# Fitting a nanobody to the helices and chain ends of an archaeal regulator

Where oily side chains lie beside charged ones, a binder must cover the first without leaving the second stranded, cut off from both water and partners. This is the problem posed by a site on an archaeal transcriptional regulator, formed from helical surface and both ends of the chain. All structures and binding outcomes here come from models of the target with its binder, not from measurement.

Target sequence: MPWDEISYTVASKTRKSVVLKLTVPRTPTFLANNLKINLANISRALTELEEKGIVECLTPDQRVGKIYSLTKKGNEVISTIKTMEET

Starting nanobody: QVQLVESGGGLVQPGGSLRLSCAASGSISSLNLVGWYRQAPGEQRESVASMFRNGKTEYADSVKGRFTISRDNAKNTVALQMNSLKPEDTAVYYCHAALIAEGKLYKYWGQGTQVTVSS

Predicted starting complex, target first:
Amino acid sequence: MPWDEISYTVASKTRKSVVLKLTVPRTPTFLANNLKINLANISRALTELEEKGIVECLTPDQRVGKIYSLTKKGNEVISTIKTMEET
Amino acid sequence: QVQLVESGGGLVQPGGSLRLSCAASGSISSLNLVGWYRQAPGEQRESVASMFRNGKTEYADSVKGRFTISRDNAKNTVALQMNSLKPEDTAVYYCHAALIAEGKLYKYWGQGTQVTVSS
Repeated sequence: MPWDEISYTVASKTRKSVVLKLTVPRTPTFLANNLKINLANISRALTELEEKGIVECLTPDQRVGKIYSLTKKGNEVISTIKTMEET
Repeated sequence: QVQLVESGGGLVQPGGSLRLSCAASGSISSLNLVGWYRQAPGEQRESVASMFRNGKTEYADSVKGRFTISRDNAKNTVALQMNSLKPEDTAVYYCHAALIAEGKLYKYWGQGTQVTVSS
């Protein structure tokens, strides 16, 4: 179990919401609009999650319209959280 | 705060069986996950078996088909039935639990119980 990454993800509502939406690759603009969270907070959450190896940028060469996805670890993190929260 | 206490460890011959028990001081039904880890000398602690609140179970590949995790809400205990024991199962076994509450992950550990599989 990636306990440290699970703890980090659930400690922020924004981080948790972003991880839940990245089961399909998304842009920061899509995440901001879909989650109704301002773009600055989405961008900060993506940076934080990338530093922990939970998400990755699929388009590192782009300065605008970057596409993010879950890493292998990120998929394990969200799968575990979903299962832990099922009743 | 949850406290966990293991019992049922001991010495057993290869092919034998043991049943570990874990008593909890708090309500076990409120925990998101309960389970067992083990640690052999010189090795890292590894997950053995887990049971989620919804009843889903997960097992390490090395113990699948031989070990069974169960929960007893009336006794407020978690158990690990260990069958067909091998020398490689020799380790300290730890009861473990996890709770997600109000955006925080709480983890709880028992003190461990020794299991020795030897002729």

Numbering runs sequentially along each chain rather than by an antibody scheme. Each step edits the parent sequence, meaning the best binder so far.

## Around target W3 and M84

The first step is L33M/S50M. Binder L33, in CDR1, lies against target W3, while S50, in CDR2, only grazes target M1. Computed binding goes down, and the edits are dropped. The methionines make much the same contacts, so they may add flexibility without covering more surface.

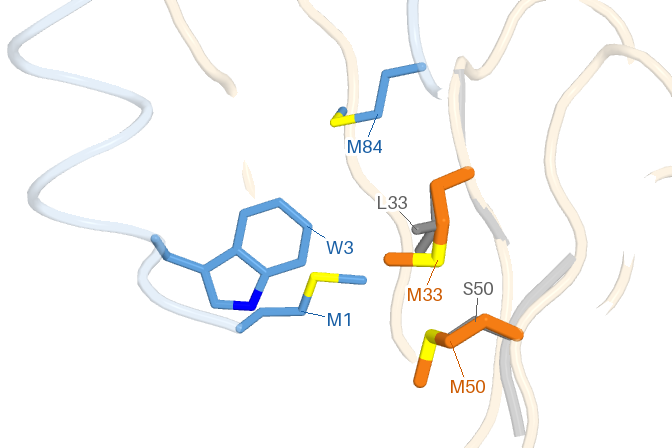
L33M/S50M near target M1, W3 and M84, with old side chains gray, new ones orange and target residues blue. Throughout, dashed lines are the polar contacts of just the one model drawn; some don't hold up in repeat predictions, and the text doesn't count them.

In N32S/G103P, binder N32 starts out packed against target M84 and hydrogen-bonded to its backbone, while G103, in CDR3, skims target V10 and A11. The predicted effect is positive, and both edits enter the parent sequence. S32 loses the hydrogen bond, but P103 rests on target A11 and binder I100 reaches target V10. Binder E102 forms a salt bridge with target K16, though close to the like-charged target E85. Proline may hold the loop in a shape that allows these contacts.

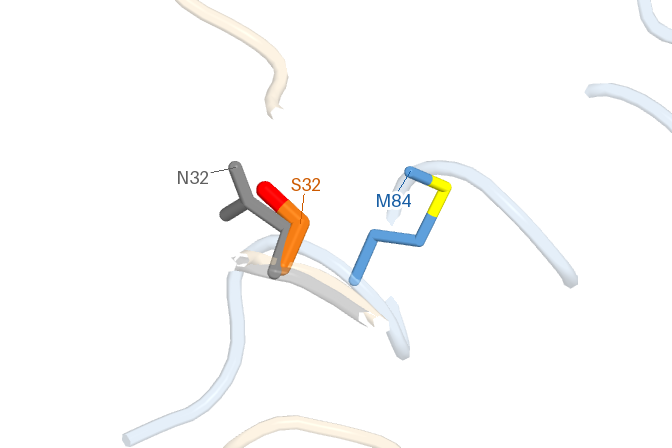
N32S beside target M84.

## CDR3 along the helices

Next, I100T/E102V alters that CDR3 patch, where I100 touches target V10, I81 and M84 and E102 pairs with target K16. The result is a large predicted loss, with no reliable bound structure, and the variant is discarded. Shrinking a hydrophobic contact and removing a charge partner could each contribute.

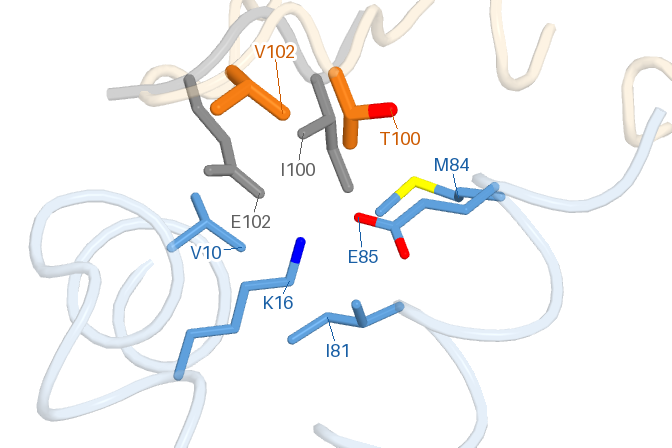
I100T/E102V with target V10, K16, I81, M84 and E85.

P103G/K107Q removes the proline on target A11 and the CDR3 lysine lying against target W3. It comes out ahead in the prediction and becomes the parent sequence. Q107 still covers target W3, and binder S32 now hydrogen-bonds to the backbone of target M84. Binder E102 loses both its salt bridge and its close approach to target E85, so that salt bridge appears dispensable.

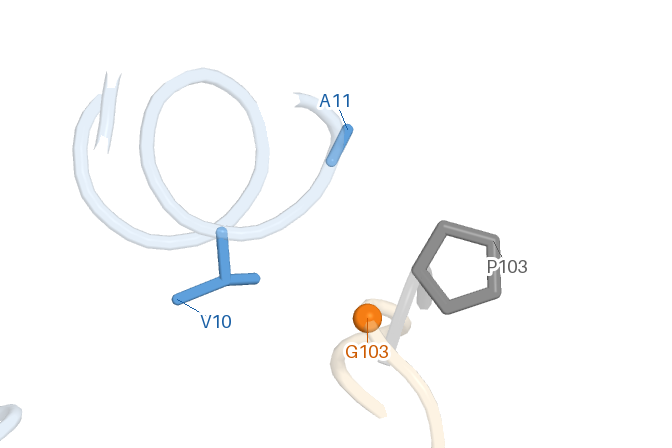
P103G near target V10 and A11.

S32N/G103P then replaces the serine bonded to target M84 and the glycine hovering by target V10 and A11. Predicted affinity decreases sharply, no convincing pose emerges, and the parent sequence stands. Both incoming residues have been tolerated before, which suggests that their effects depend on the rest of the binder.

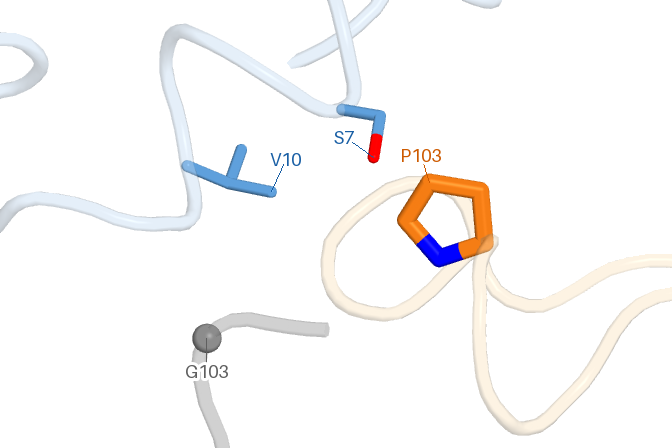
G103P laid onto the earlier design's pose, with target S7 and V10.

## CDR2 and the target's chain ends

S32N/N54R changes the same serine at target M84, along with binder N54, which hydrogen-bonds to target E86. Computed binding goes up, and both edits are kept. N32 preserves the backbone bond, while R54 lies along target E86 and T87 and hydrogen-bonds to the T87 backbone. Arginine's reach and positive charge plausibly suit this acidic tail, although the step does not isolate its contribution.

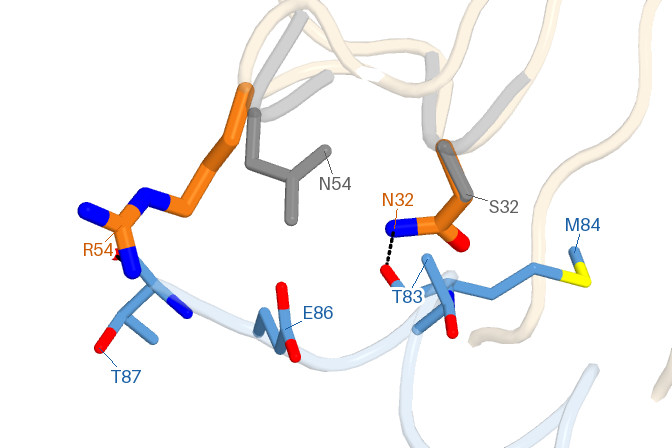
N54R/S32N with target T83, M84, E86 and T87.

With F52Q/L105M, two hydrophobic contacts change: binder F52 spans target M1, T83 and M84, and CDR3's L105 meets target W3 and S7. The predicted effect is strongly negative, and the variant, which has no dependable pose, is set aside. A polar amide is probably a poor substitute for a ring between methionines, but L105M may share responsibility.

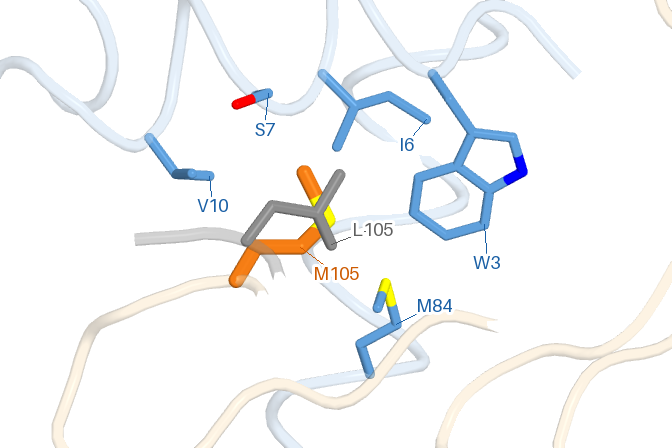
L105M among target W3, I6, S7, V10 and M84.

F52Y/Q107N adds a hydroxyl to that ring and shortens the glutamine on target W3. It comes out behind in the prediction and is not kept. N107 still touches the tryptophan, but Y52 retains only target T83 and M84, and binder I100 leaves target V10. The hydroxyl may hinder the ring's fit against target M1.

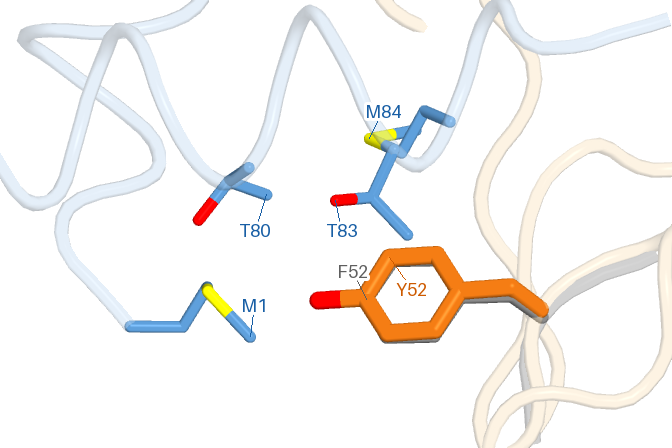
F52Y with target M1, T80, T83 and M84.

F52Y/I100Y pairs the same ring edit with replacement of the isoleucine on target V10 and M84. Computed binding falls steeply, so the parent sequence is unchanged. Y100 keeps both contacts and adds hydrogen bonds to target K16 and E85, while Y52 again misses target M1. The contacts alone do not explain so large a drop; new hydrogen bonds may fail to repay the cost of displacing water.

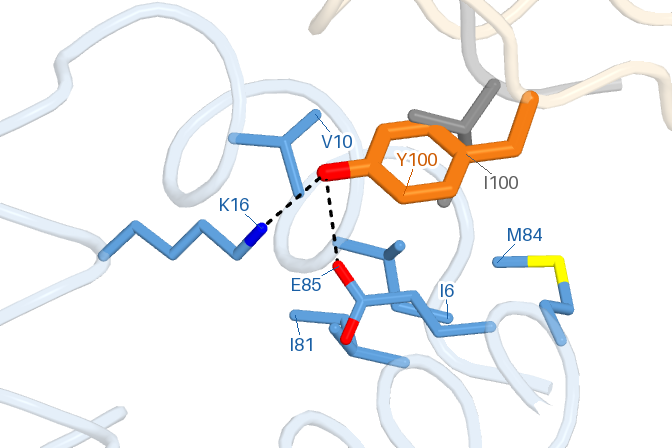
I100Y with target I6, V10, K16, I81, M84 and E85.

Another step, F52M/H96F, exchanges the phenylalanine bridging the target's two ends and the CDR3 histidine against target W3. A large predicted loss rules it out. F96 still meets the tryptophan, whereas M52 holds target T83 and M84 but not M1. Hydrophobicity without the ring's shape may be insufficient.

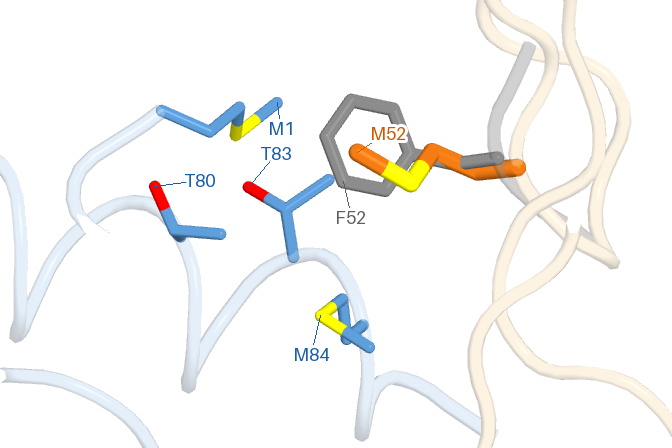
F52M with target M1, T80, T83 and M84.

## The rim around target M84 and W3

N32I/Q107I puts isoleucine in place of two amides, one bonded to the backbone of target M84 and the other resting on target W3. The variant comes out far behind in the prediction, lacks a credible pose and is dropped. Isoleucine offers no side-chain hydrogen bond, and its branching may crowd either position.

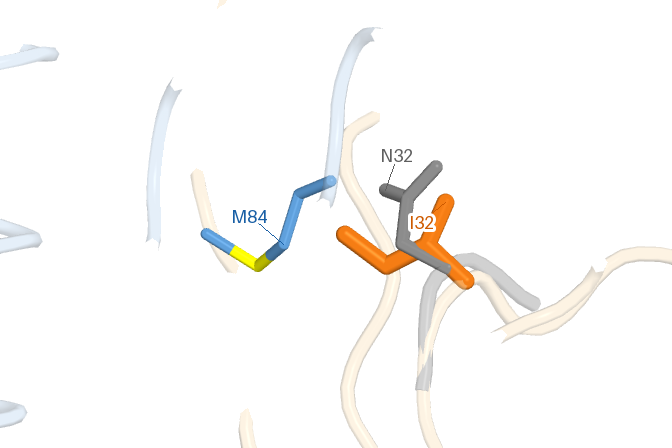
N32I beside target M84.

F52E/Q107F removes the ring on target M1, T83 and M84 and installs one where glutamine meets target W3. Predicted affinity decreases greatly, again without a trustworthy complex, and neither edit survives. Glutamate would bring a negative charge onto a largely nonpolar patch near target E86, a likely penalty.

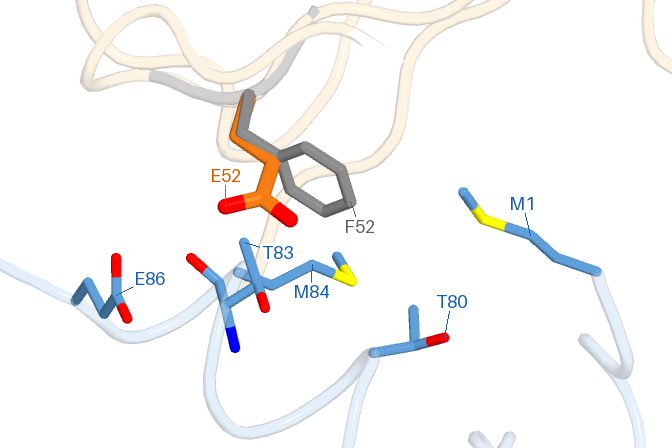
F52E laid onto the earlier design's pose, with target M1, T80, T83, M84 and E86.

G103K/Q107K introduces lysines at the glycine near target V10 and A11 and the glutamine on target W3. The predicted effect is negative, leaving the parent sequence in place. K103 reaches target A11 and K107 covers target W3, so lost contacts do not account for the result.

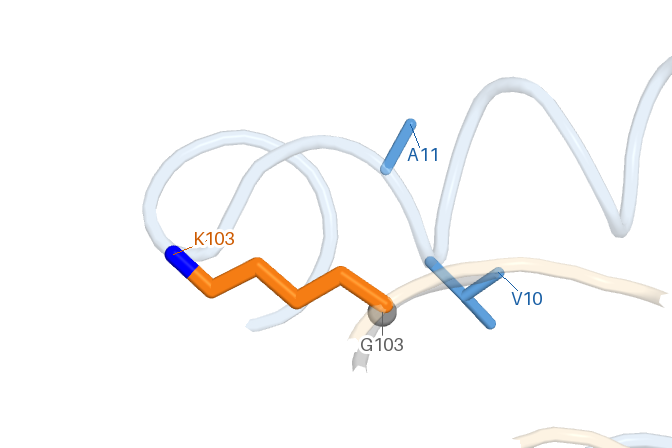
G103K near target V10 and A11.

## The acidic tail and its neighbors

In R54N/Q107M, the arginine along target E86 and T87 reverts to asparagine, and the glutamine on target W3 becomes methionine. Computed binding goes down, and the step is rejected. M107 maintains its contact and N54 hydrogen-bonds to target E86, but the hold on target T87 disappears, as does binder I100's contact with target V10. This is consistent with an advantage for arginine's length.

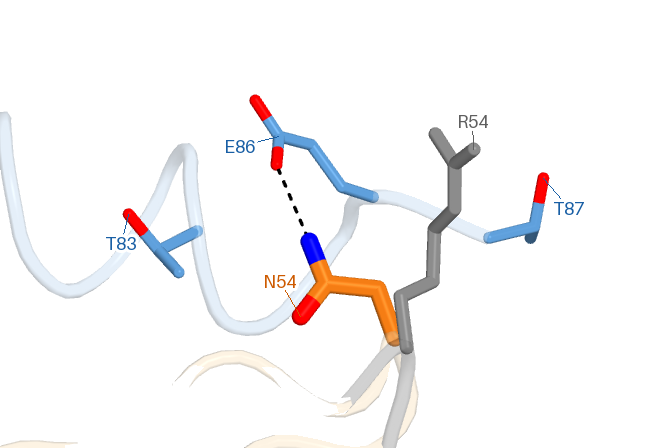
R54N with target T83, E86 and T87.

F52V/R53Q shrinks the ring on target M1, T83 and M84 and neutralizes a CDR2 arginine that brushes target E86 and T87. The predicted loss is large, and the edits are abandoned. V52 reaches only target T83, and Q53 merely grazes target T87. Binder L33 picks up target M84, apparently too little to compensate.

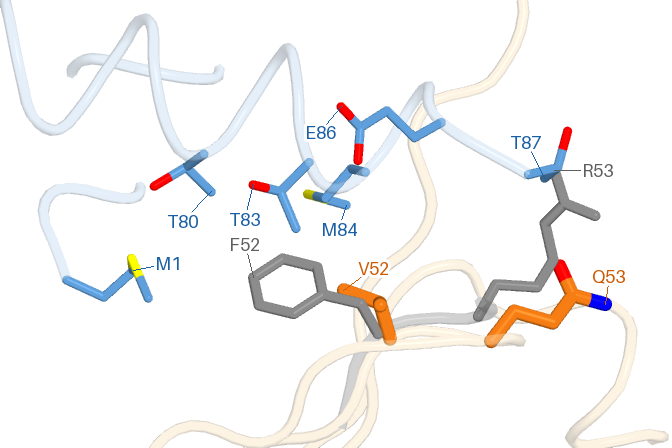
F52V/R53Q with target M1, T80, T83, M84, E86 and T87.

## Target A11 and W3

G103P/Q107R revisits the glycine near target V10 and A11 and the glutamine on target W3. Predicted affinity increases, giving a new parent sequence. P103 settles on target A11, binder I100 extends to target E85, and binder E102 regains its salt bridge with target K16, still near E85. R107 lies on target W3, where its flat, charged end could favor the aromatic ring. Proline's mixed history suggests that it needs suitable companions.

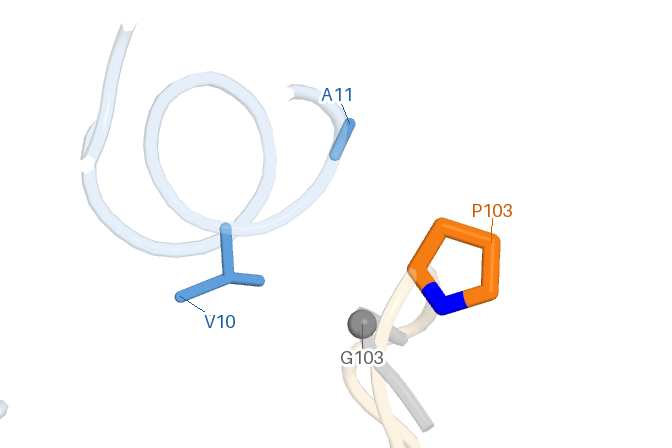
G103P near target V10 and A11.

P103Y/R107Q replaces that proline on target A11 and that arginine on target W3. The outcome is a predicted loss, so both originals stay. Y103 touches target A11 and K13, and Q107 keeps target W3, but the salt bridge and binder I100's contact with target E85 vanish. Loop shape may matter more here than side-chain area.

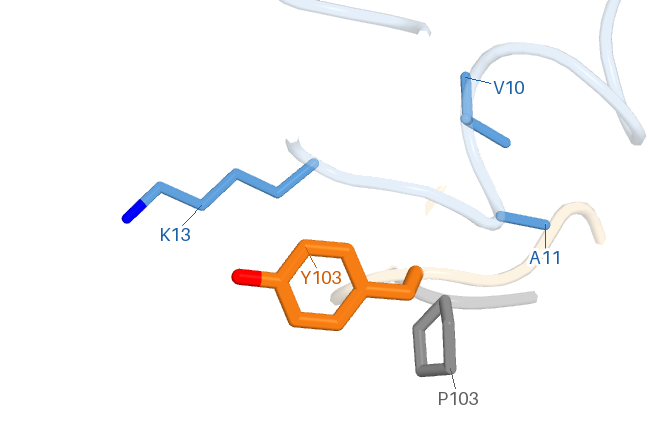
P103Y with target V10, A11 and K13.

F52Y/R107K makes conservative changes to the ring on target M1, T83 and M84 and the arginine on target W3. Computed binding drops markedly, and the variant is not adopted. K107 still meets the tryptophan, but binder residues Y52 and L33 both lose target M1. Uncovering that methionine may contribute, as may the switch to lysine.

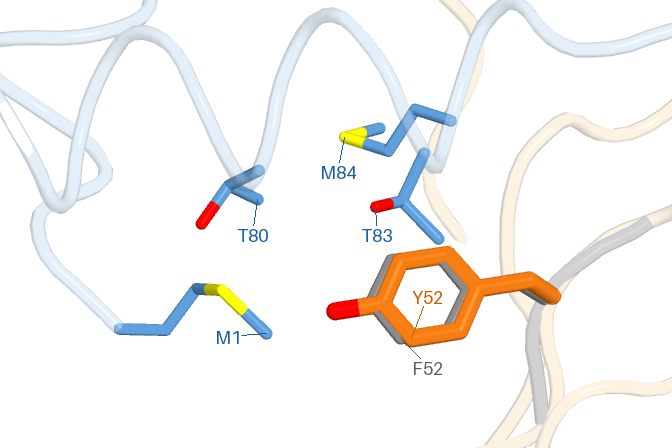
F52Y with target M1, T80, T83 and M84.

## The interface as a whole

The best design is the one produced by G103P/Q107R. It differs from the start by N54R/G103P/K107R, has a confidently modeled interface and comes out far ahead in predicted binding.

Final nanobody: QVQLVESGGGLVQPGGSLRLSCAASGSISSLNLVGWYRQAPGEQRESVASMFRRGKTEYADSVKGRFTISRDNAKNTVALQMNSLKPEDTAVYYCHAALIAEPKLYRYWGQGTQVTVSS

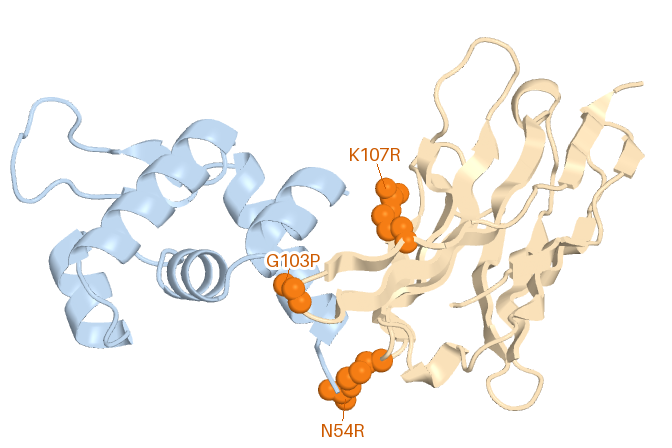
The final complex, with the target pale blue, the binder pale orange and side chains that differ from the start as orange spheres.

The predictions favor a binder that encloses target W3 and M84. Binder L33, H96, A98, L105 and R107 surround the tryptophan, and framework Y37 hydrogen-bonds to it. Target M84 is covered by phenylalanine at binder position 52, which also reaches target M1, by a compact hydrophobic side chain at 100, and by a small hydrogen-bonding one at 32. At the edges, the models favor arginines at 53 and 54 along the acidic tail. They also favor proline at 103 in the company of R54 and R107, with E102 facing target K16.

Because edits came in pairs, these preferences are inferences. The clearest warning is against replacing binder F52, since every variant that does so loses predicted affinity, even with tyrosine. The predictions also discourage threonine or tyrosine at 100, isoleucine at 32, and long or bulky side chains at 103, even where they add contacts.